# A minibinder against a MerR family regulator

The starting design was a 65-residue minibinder whose three helices lay against helices and loops of its target, a MerR family DNA-binding transcriptional regulator from Pseudonocardiaceae. All structures and outcomes described here were computed predictions, and none was tested by experiment.

Target sequence, possibly one domain of the protein: MTSTELMTVGELSRRTGVPIKTLRQYTDWGMVYTVGRSATNYRLFDTDALWCVHLIGQLRGLGLTVAEIRELAGAGAPVAPRLAELLRVSRARLDQRIAELRRTLRRIDEFEAAHHAELTGRDDACWAGDPRCAANG

Starting binder: MKKLKDLTEEEKEKAVKRTIEFLLLMAIVFPPFFKEQGGESPEEIRERAKRIFFKFYKQYKEENQ

In silico complex, binder last:
Amino acid sequence: MTSTELMTVGELSRRTGVPIKTLRQYTDWGMVYTVGRSATNYRLFDTDALWCVHLIGQLRGLGLTVAEIRELAGAGAPVAPRLAELLRVSRARLDQRIAELRRTLRRIDEFEAAHHAELTGRDDACWAGDPRCAANG
Amino acid sequence: MKKLKDLTEEEKEKAVKRTIEFLLLMAIVFPPFFKEQGGESPEEIRERAKRIFFKFYKQYKEENQ
């Protein structure tokens, strides 16, 4: 049996890991509801609102942007086909990022190969451009 | 997207219906994740989605006074 706990946006942020600015945007866009205000006039959220934030987080975890999620929640088109389309777009973005990361890995390999001696700490070996090693006369 | 107070009654009803369909679909496609959040069964997740719908609908009704 769950207890209903009320929380401020700060507490909601701490529990979800979502920045406060982002949570306020969710509320302003009608993606998350509030259940009232505290005696000091702070907006209050319940555990079901926390569930909504987690749902948004699930979609973000599949690579959807906040703008895409807002569009999905508010669009007049059927939800499932639109979600499928957004997932295809997210996949394309991820494929591009993977290619970029693979290029970076190759650059690390090339750097290590070019500087093997310097990275292993050999005596009297000087790095190209190391001023402490360049001063021999 | 228009503010709720600027919509006709028909537009408001369509928006509410859309929100329900969205939340119910999400509860169906993500039940394993929500089970980890509280050990909820699929039926409990659907009941949570219905509670959430009511809270959005209540807020919507209050904003349109």

From the binder's first helix and the following loop, F22, L25, M26 and F30 covered a largely nonpolar target surface that included L55, L59, L62, L72 and V79. Beside them, binder R18 hydrogen-bonded to the target backbone. In the second helix, binder F33 rested on target Q58 and binder F34 on target W51. The third helix set F56 against target M31, V32 and Y33, and directed R48, R51 and K55 toward an acidic patch formed by target D46 and D48.

Each trial made replacements in the parent sequence, meaning the best design up to that point, and was judged against it.

## Trial 1: F34I and R51K

Binder F34, in the second helix, lay against target W51, and binder R51, in the third, formed a salt bridge with target D48. Applied to the parent sequence, F34I and R51K were predicted to disfavor binding and were not kept. The variant could not be placed reliably on the target. Loss of aromatic packing was a plausible cause, although the two replacements could not be separated.

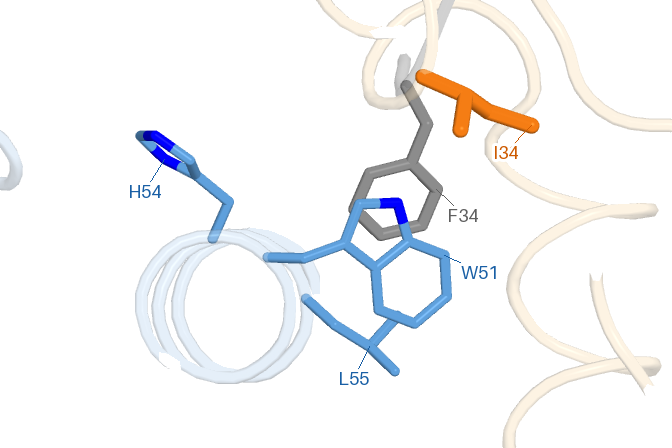
F34I is shown with target W51, H54 and L55, with the old side chain in gray, the new one in orange and the target residues in blue. Each close-up shows one of several predicted models, with close polar atoms joined by dashes; some don't hold up in repeat predictions, and the text doesn't count them.

## Trial 2: E63R

The change was E63R, at a third-helix position with no lasting target contact. The predicted hold was neither tighter nor looser, and the parent sequence stood. The arginine hydrogen-bonded to the backbone of target T27 and D28, while binder F56 gained contact with target C52 and binder F30 lost target L62. Hydrogen bonds at the edge of an interface compete with water, which may explain the lack of net gain.

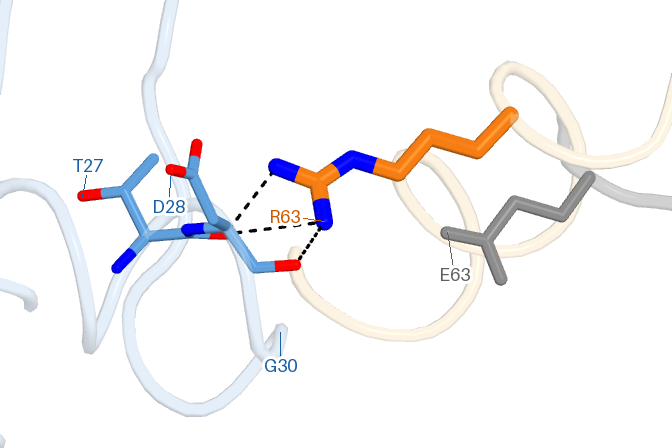
E63R is shown with target T27, D28 and G30, the old binder laid onto the new pose.

## Trial 3: G39M

Binder G39, in the loop after the second helix, made no persistent contact with the target. G39M strengthened predicted binding and entered the parent sequence. The methionine made no persistent contact either, so the contacts did not explain the gain. Replacing a flexible glycine may have steadied the loop.

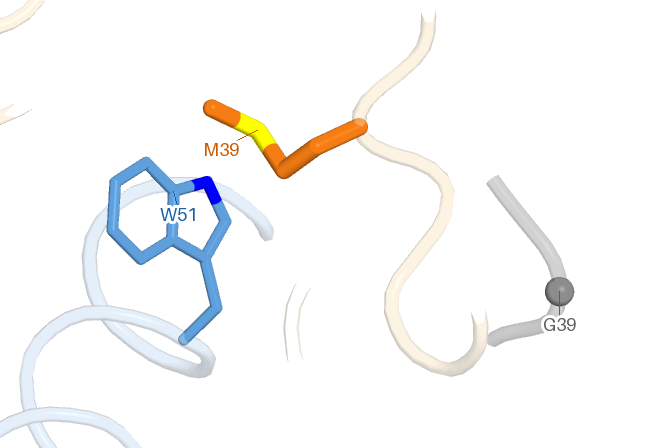
G39M is shown with target W51, the old binder superimposed on the new pose.

## Trial 4: F30Y and R51L

The binder's loop residue F30 nestled among target L55, Q58, L59 and L62, while binder R51 paired with target D48. With F30Y and R51L in place, the binder was predicted to fall far short of the parent sequence, and both were dropped. No dependable pose emerged. A tyrosine hydroxyl may have been costly to bury among leucines, but the loss of the arginine's charge could also have contributed.

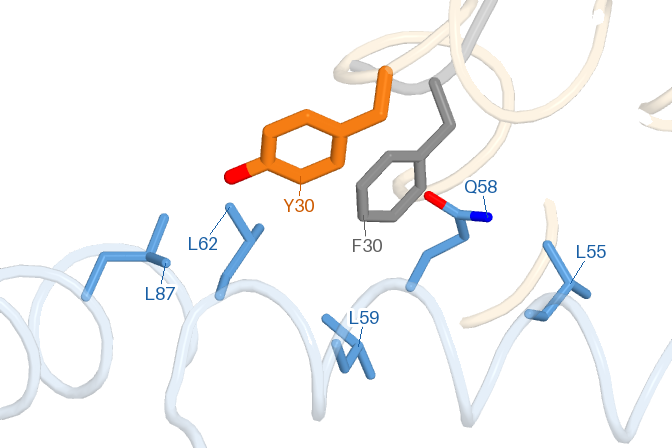
F30Y is shown with target L55, Q58, L59, L62 and L87.

## Trial 5: K3Q and L25V

Binder K3, near the amino terminus, had no regular target partner, whereas L25 of the first helix touched target V79 and A80. Applied together, K3Q and L25V strongly favored binding in the model, and both were carried forward. Valine kept the same partners. Binder R48 lost its packing against target W51, as did binder I52 against target D48. The shorter side chain may have let the helix seat more comfortably, but the contacts did not account for so large a gain, and neither replacement was tried alone.

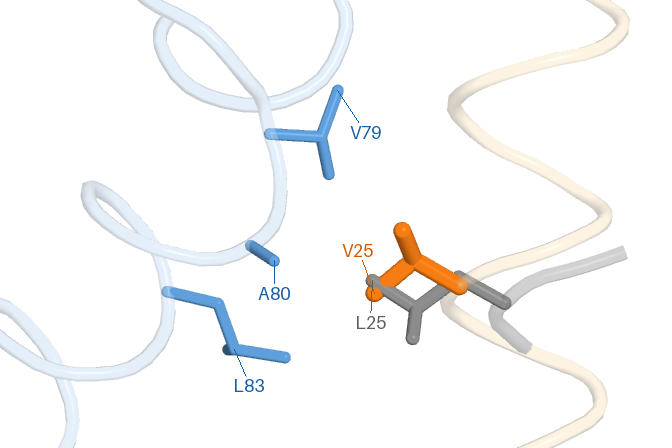
L25V is shown with target V79, A80 and L83.

## Trial 6: L23F, F33L, Q59D and E63R

In the parent sequence, first-helix L23 touched target W51, and second-helix F33 lay across target W51, H54, L55 and Q58. In the binder's third helix, Q59 met target Y33 and the T34 backbone, and E63 grazed target R43. With all four replaced, the predicted hold was tighter, and the variant became the parent sequence.

Binder F23 stayed on target W51, and binder L33 gave up target Q58 but formed a backbone hydrogen bond to that tryptophan. Binder D59 bonded to both backbone and side chain of target T34. Binder R63 reached the backbone of target T27, despite the nearby positive charge of target R43. Elsewhere, binder Q37 gained hydrogen bonds to target T47 and D48, while binder R51 lost its salt bridge. The added hydrogen bonds may have helped, though no single replacement could be credited, and E63R alone had earlier been neutral.

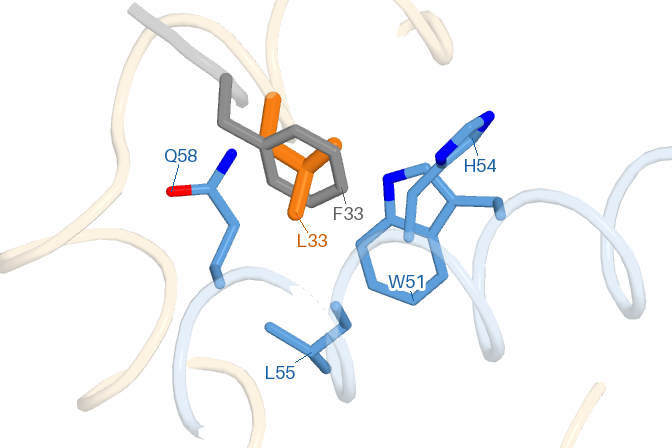
F33L is shown with target W51, H54, L55 and Q58.

## Trial 7: F23V, V25S, M39F and F56E

Binder F23 and, by now, M39 both leaned on target W51. Binder V25 met target V79 and A80, and binder F56 sat against target G30, M31, V32, Y33 and C52. The four replacements greatly weakened predicted binding and were discarded. The model found no trustworthy arrangement of the complex. Putting serine and charged glutamate on largely nonpolar surfaces was a likely liability, though the blame could not be apportioned.

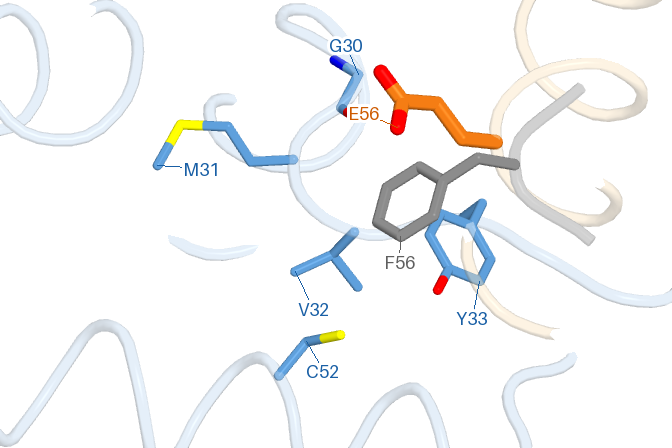
F56E is shown with target G30, M31, V32, Y33 and C52.

## Trial 8: V25K and F56L

Binder V25 covered target V79 and A80, and binder F56 occupied the site around target M31 and Y33. With V25K and F56L in place, the binder was predicted to underperform the parent sequence by a wide margin, and neither was retained. Its position on the target was uncertain. Lysine may have brought charge onto a nonpolar patch, leucine may have underfilled the aromatic site, or both.

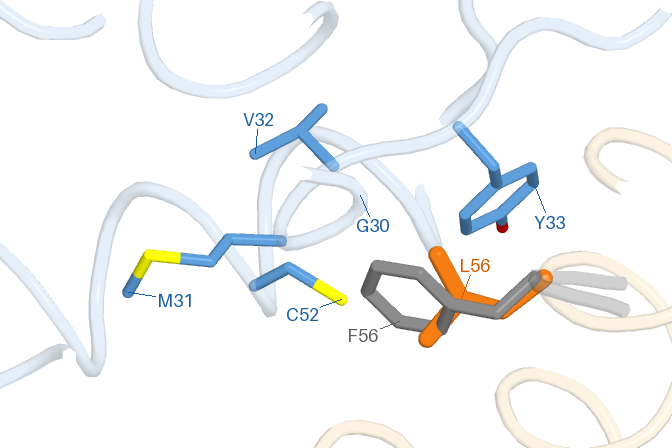
F56L is shown with target G30 through Y33 and C52.

## Trial 9: F30Q, L33F, R48D and D59S

Binder F30 contacted target Q58 and the surrounding leucines, and binder L33 met target W51, H54 and L55. Binder R48 paired with target D48, and binder D59 engaged target Y33 and T34. Applied to the parent sequence, the replacements strongly disfavored modelled binding and were rejected.

Binder Q30 retained only target Q58. The new aspartate at binder position 48 had no stable partner, although binder R51 took over the salt bridge. Binder F33 and S59 preserved much of the earlier contact. Loss of packing against the leucines was a likely cause, perhaps compounded by an acid near the target's acidic patch.

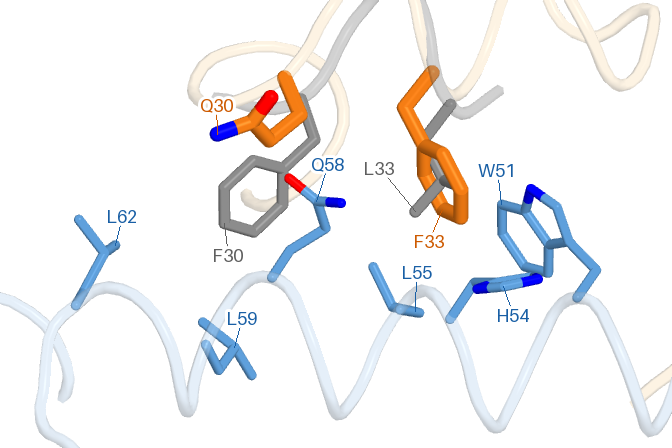
L33F and F30Q are shown with target W51, H54, L55, Q58, L59 and L62.

## Trial 10: F23W and R48Y

The changes enlarged binder F23, which touched target W51, and removed the charge of binder R48, which paired with target D48. The computed hold was looser, so the parent sequence remained. Binder W23 lay against target C52 and L55 instead, while binder Y48 contacted target D48 and W51. Binder L33 lost its hydrogen bond to target W51 and its contact with target H54. The bulky rings may together have disturbed the fit around the target's tryptophan.

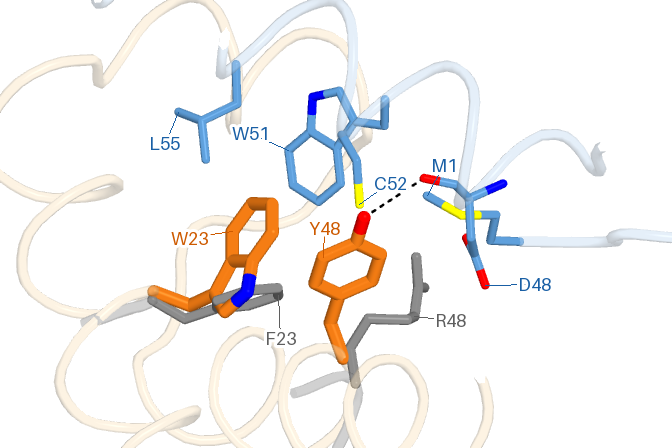
R48Y and F23W are shown with target D48, W51, C52 and L55.

## Trial 11: K55V

Binder K55, in the third helix, ran alongside target Y33 and formed salt bridges with target D46 and D48. K55V weakened predicted binding and was not adopted. Valine only brushed target W29, G30 and Y33, and neighboring binder F56 lost target C52. Lysine probably suited the site because its long chain could lie on the tyrosine while delivering a positive charge to the aspartates.

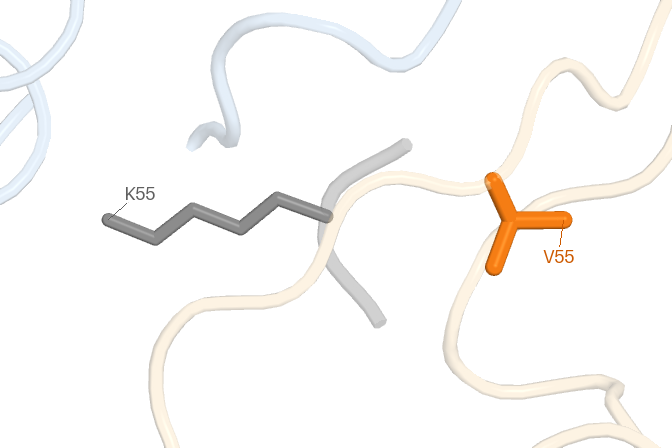
K55V is shown with the old binder laid onto the new pose and no target residue near enough to draw.

## Trial 12: R48N

Binder R48 also formed a salt bridge from the third helix to target D48. With R48N in place, the binder appeared in the model to roughly match the parent sequence, which was retained. Asparagine made no sustained contact, but binder R51 now paired with target D48. That compensation may explain why this arginine was dispensable.

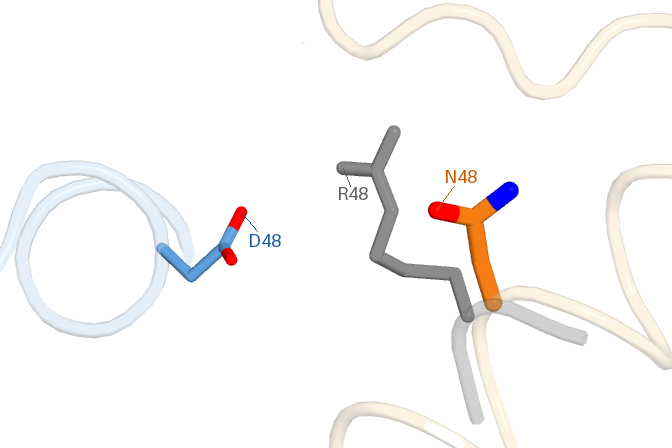
Binder replacement R48N is shown with target D48.

## Trial 13: F34L

Binder F34 rested its ring on target W51. Applied alone, F34L was predicted to disfavor binding strongly and was set aside. Leucine still touched target W51 and also reached target L50, but the hydrogen bonds from binder L33 and Q37 disappeared. The flat ring probably positioned the second helix in a way that a branched side chain could not, consistent with the earlier variant carrying F34I.

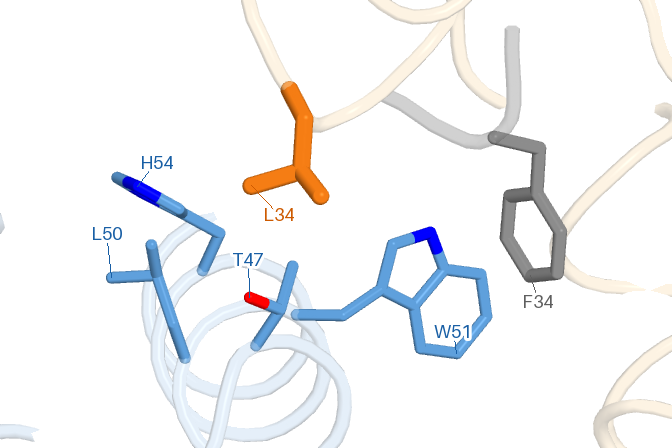
F34L is shown with target T47, L50, W51 and H54, the old binder overlaid on the new pose.

## Trial 14: F22L and F23I

Both changes removed rings from the binder's first helix, where F22 contacted target L55, L72, A73 and V79, and F23 contacted target W51. The expected hold was much looser, and the pair was dropped. Binder L22 kept only target L72 and V79, while binder I23 remained on the tryptophan. Binder R18 lost target G74, and binder V25 lost target A80. The smaller side chains apparently seated the helix less well, though their separate effects were unknown.

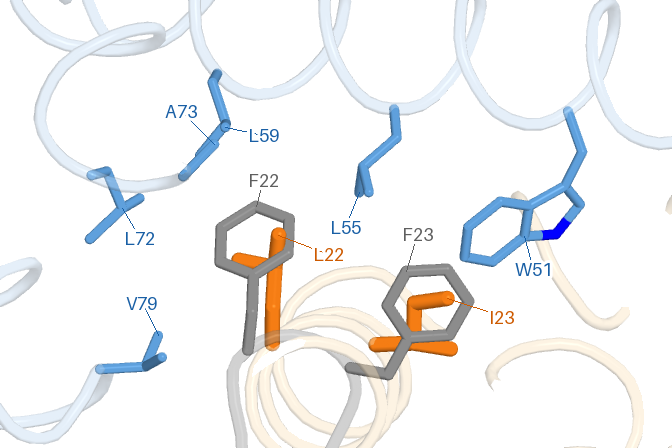
F22L and F23I are shown with target W51, L55, L59, L72, A73 and V79.

## Trial 15: F30H

Binder F30 reached from its loop to target L55, Q58, L59 and L62. F30H sharply weakened computed binding and was not kept. Histidine touched only target Q58, and binder Q37 lost its hydrogen bonds. This single replacement suggested that a ring alone was insufficient, and that the leucines needed the larger, nonpolar surface of phenylalanine.

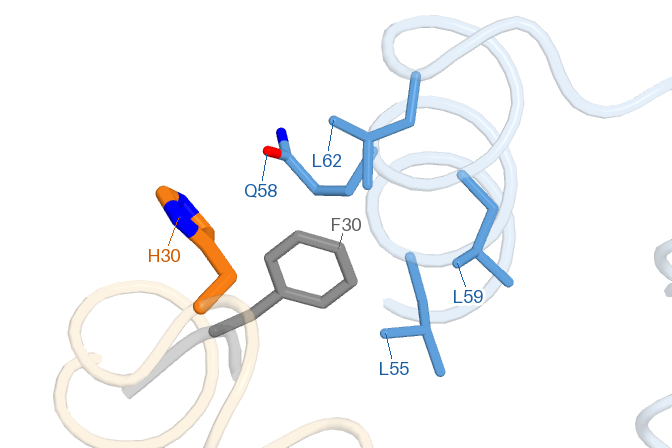
F30H is shown with target L55, Q58, L59 and L62.

## Trial 16: F22K, F30E, I52V and K55R

Binder F22 and F30 covered the target's leucine-rich surface. In the binder's third helix, I52 touched target D48 and W51, and K55 engaged target Y33, D46 and D48. With these four positions replaced, the binder was predicted to trail far behind the parent sequence, which stayed. No convincing pose was obtained. Charges at two hydrophobic sites seemed a likelier cause than the conservative third-helix replacements, although the trial did not distinguish them.

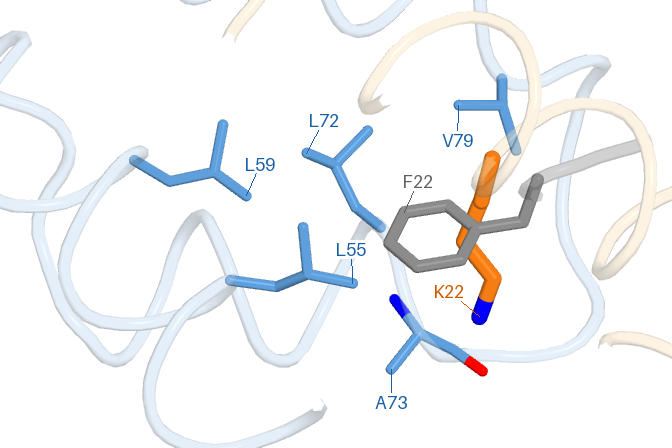
F22K is shown with target L55, L59, L72, A73 and V79.

## Trial 17: V29A, F30M, M39A and F56H

Binder V29, in the first helix, had no consistent contact. Binder F30, M39 and F56 lay, respectively, on the target's leucine cluster, its W51 and its site around M31. Applied together, the replacements heavily disfavored predicted binding and were discarded.

Binder A29 skimmed target L83, binder M30 kept only target Q58 and L59, and binder A39 had no steady partner. Binder H56 hydrogen-bonded to the backbone of target G30 but lost target C52. Thinner nonpolar packing at several sites, with the loss of hydrogen bonds from binder L33 and Q37, probably outweighed the new contacts.

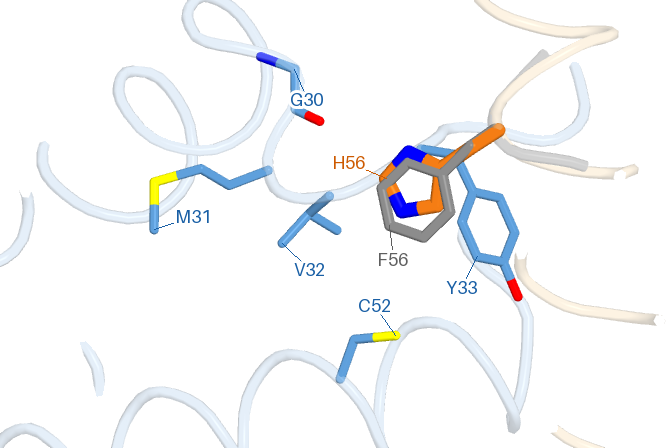
F56H is shown with target G30, M31, V32, Y33 and C52.

## Trial 18: F34R

The change put arginine in place of binder F34, the second-helix ring lying on target W51. The predicted hold was far looser, and phenylalanine was retained. Arginine found no lasting partner, binder L33 lost its backbone hydrogen bond, and binder F22 and F30 both came away from target L55. As with F34L, removing the ring seemed to unsettle contacts beyond its own.

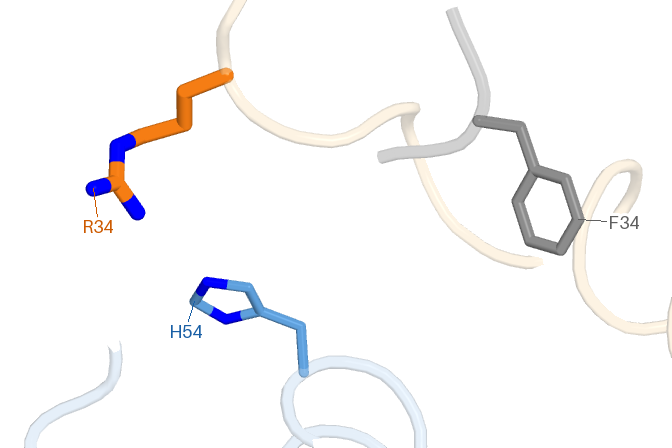
F34R is shown with target H54, the old binder superimposed on the new pose.

## Trial 19: S41T

Binder S41, in the loop before the third helix, made no regular contact with the target. S41T left predicted binding essentially unchanged and was not carried forward. Threonine likewise had no partner, so the added methyl group presumably had little to act on.

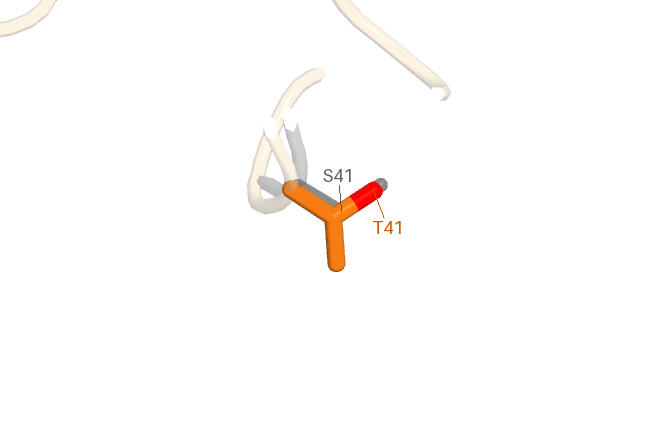
S41T is shown with no target residue close enough to draw.

## The final design and the target's preferences

The best design came from trial 6 and carried K3Q, L23F, L25V, F33L, G39M, Q59D and E63R. It was predicted to bind far better than the starting design, and its interface was modelled with confidence.

Final binder: MKQLKDLTEEEKEKAVKRTIEFFLVMAIVFPPLFKEQGMESPEEIRERAKRIFFKFYKDYKERNQ

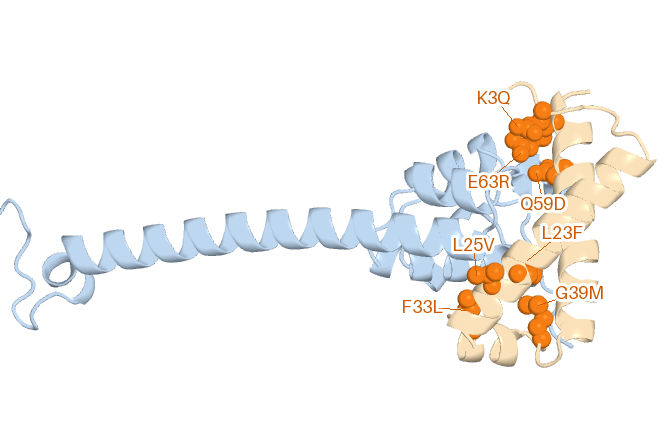
The whole final complex is shown with the target in pale blue, the binder in pale orange and the side chains that differ from the start as orange spheres.

The predictions favored phenylalanine most clearly at binder position 30, against target L55, L59 and L62, and at position 34, against target W51. Single replacements at either site were very costly. They also favored phenylalanine at binder positions 22, 23 and 56, and a compact nonpolar valine at position 25 facing target V79 and A80, although that evidence came only from combined replacements.

Around this core, the predictions preferred methionine to glycine at binder position 39, and a long, positive side chain at position 55 for target D46 and D48. Hydrogen bonds from binder R18, L33, Q37 and D59 accompanied the best fit, while binder positions 41, 48 and 63 each tolerated the single replacement tried. The changes to avoid, by these predictions, were polar or charged groups on the target's nonpolar surfaces, smaller aliphatic substitutes for the core phenylalanines and, less certainly, larger rings crowded around target W51.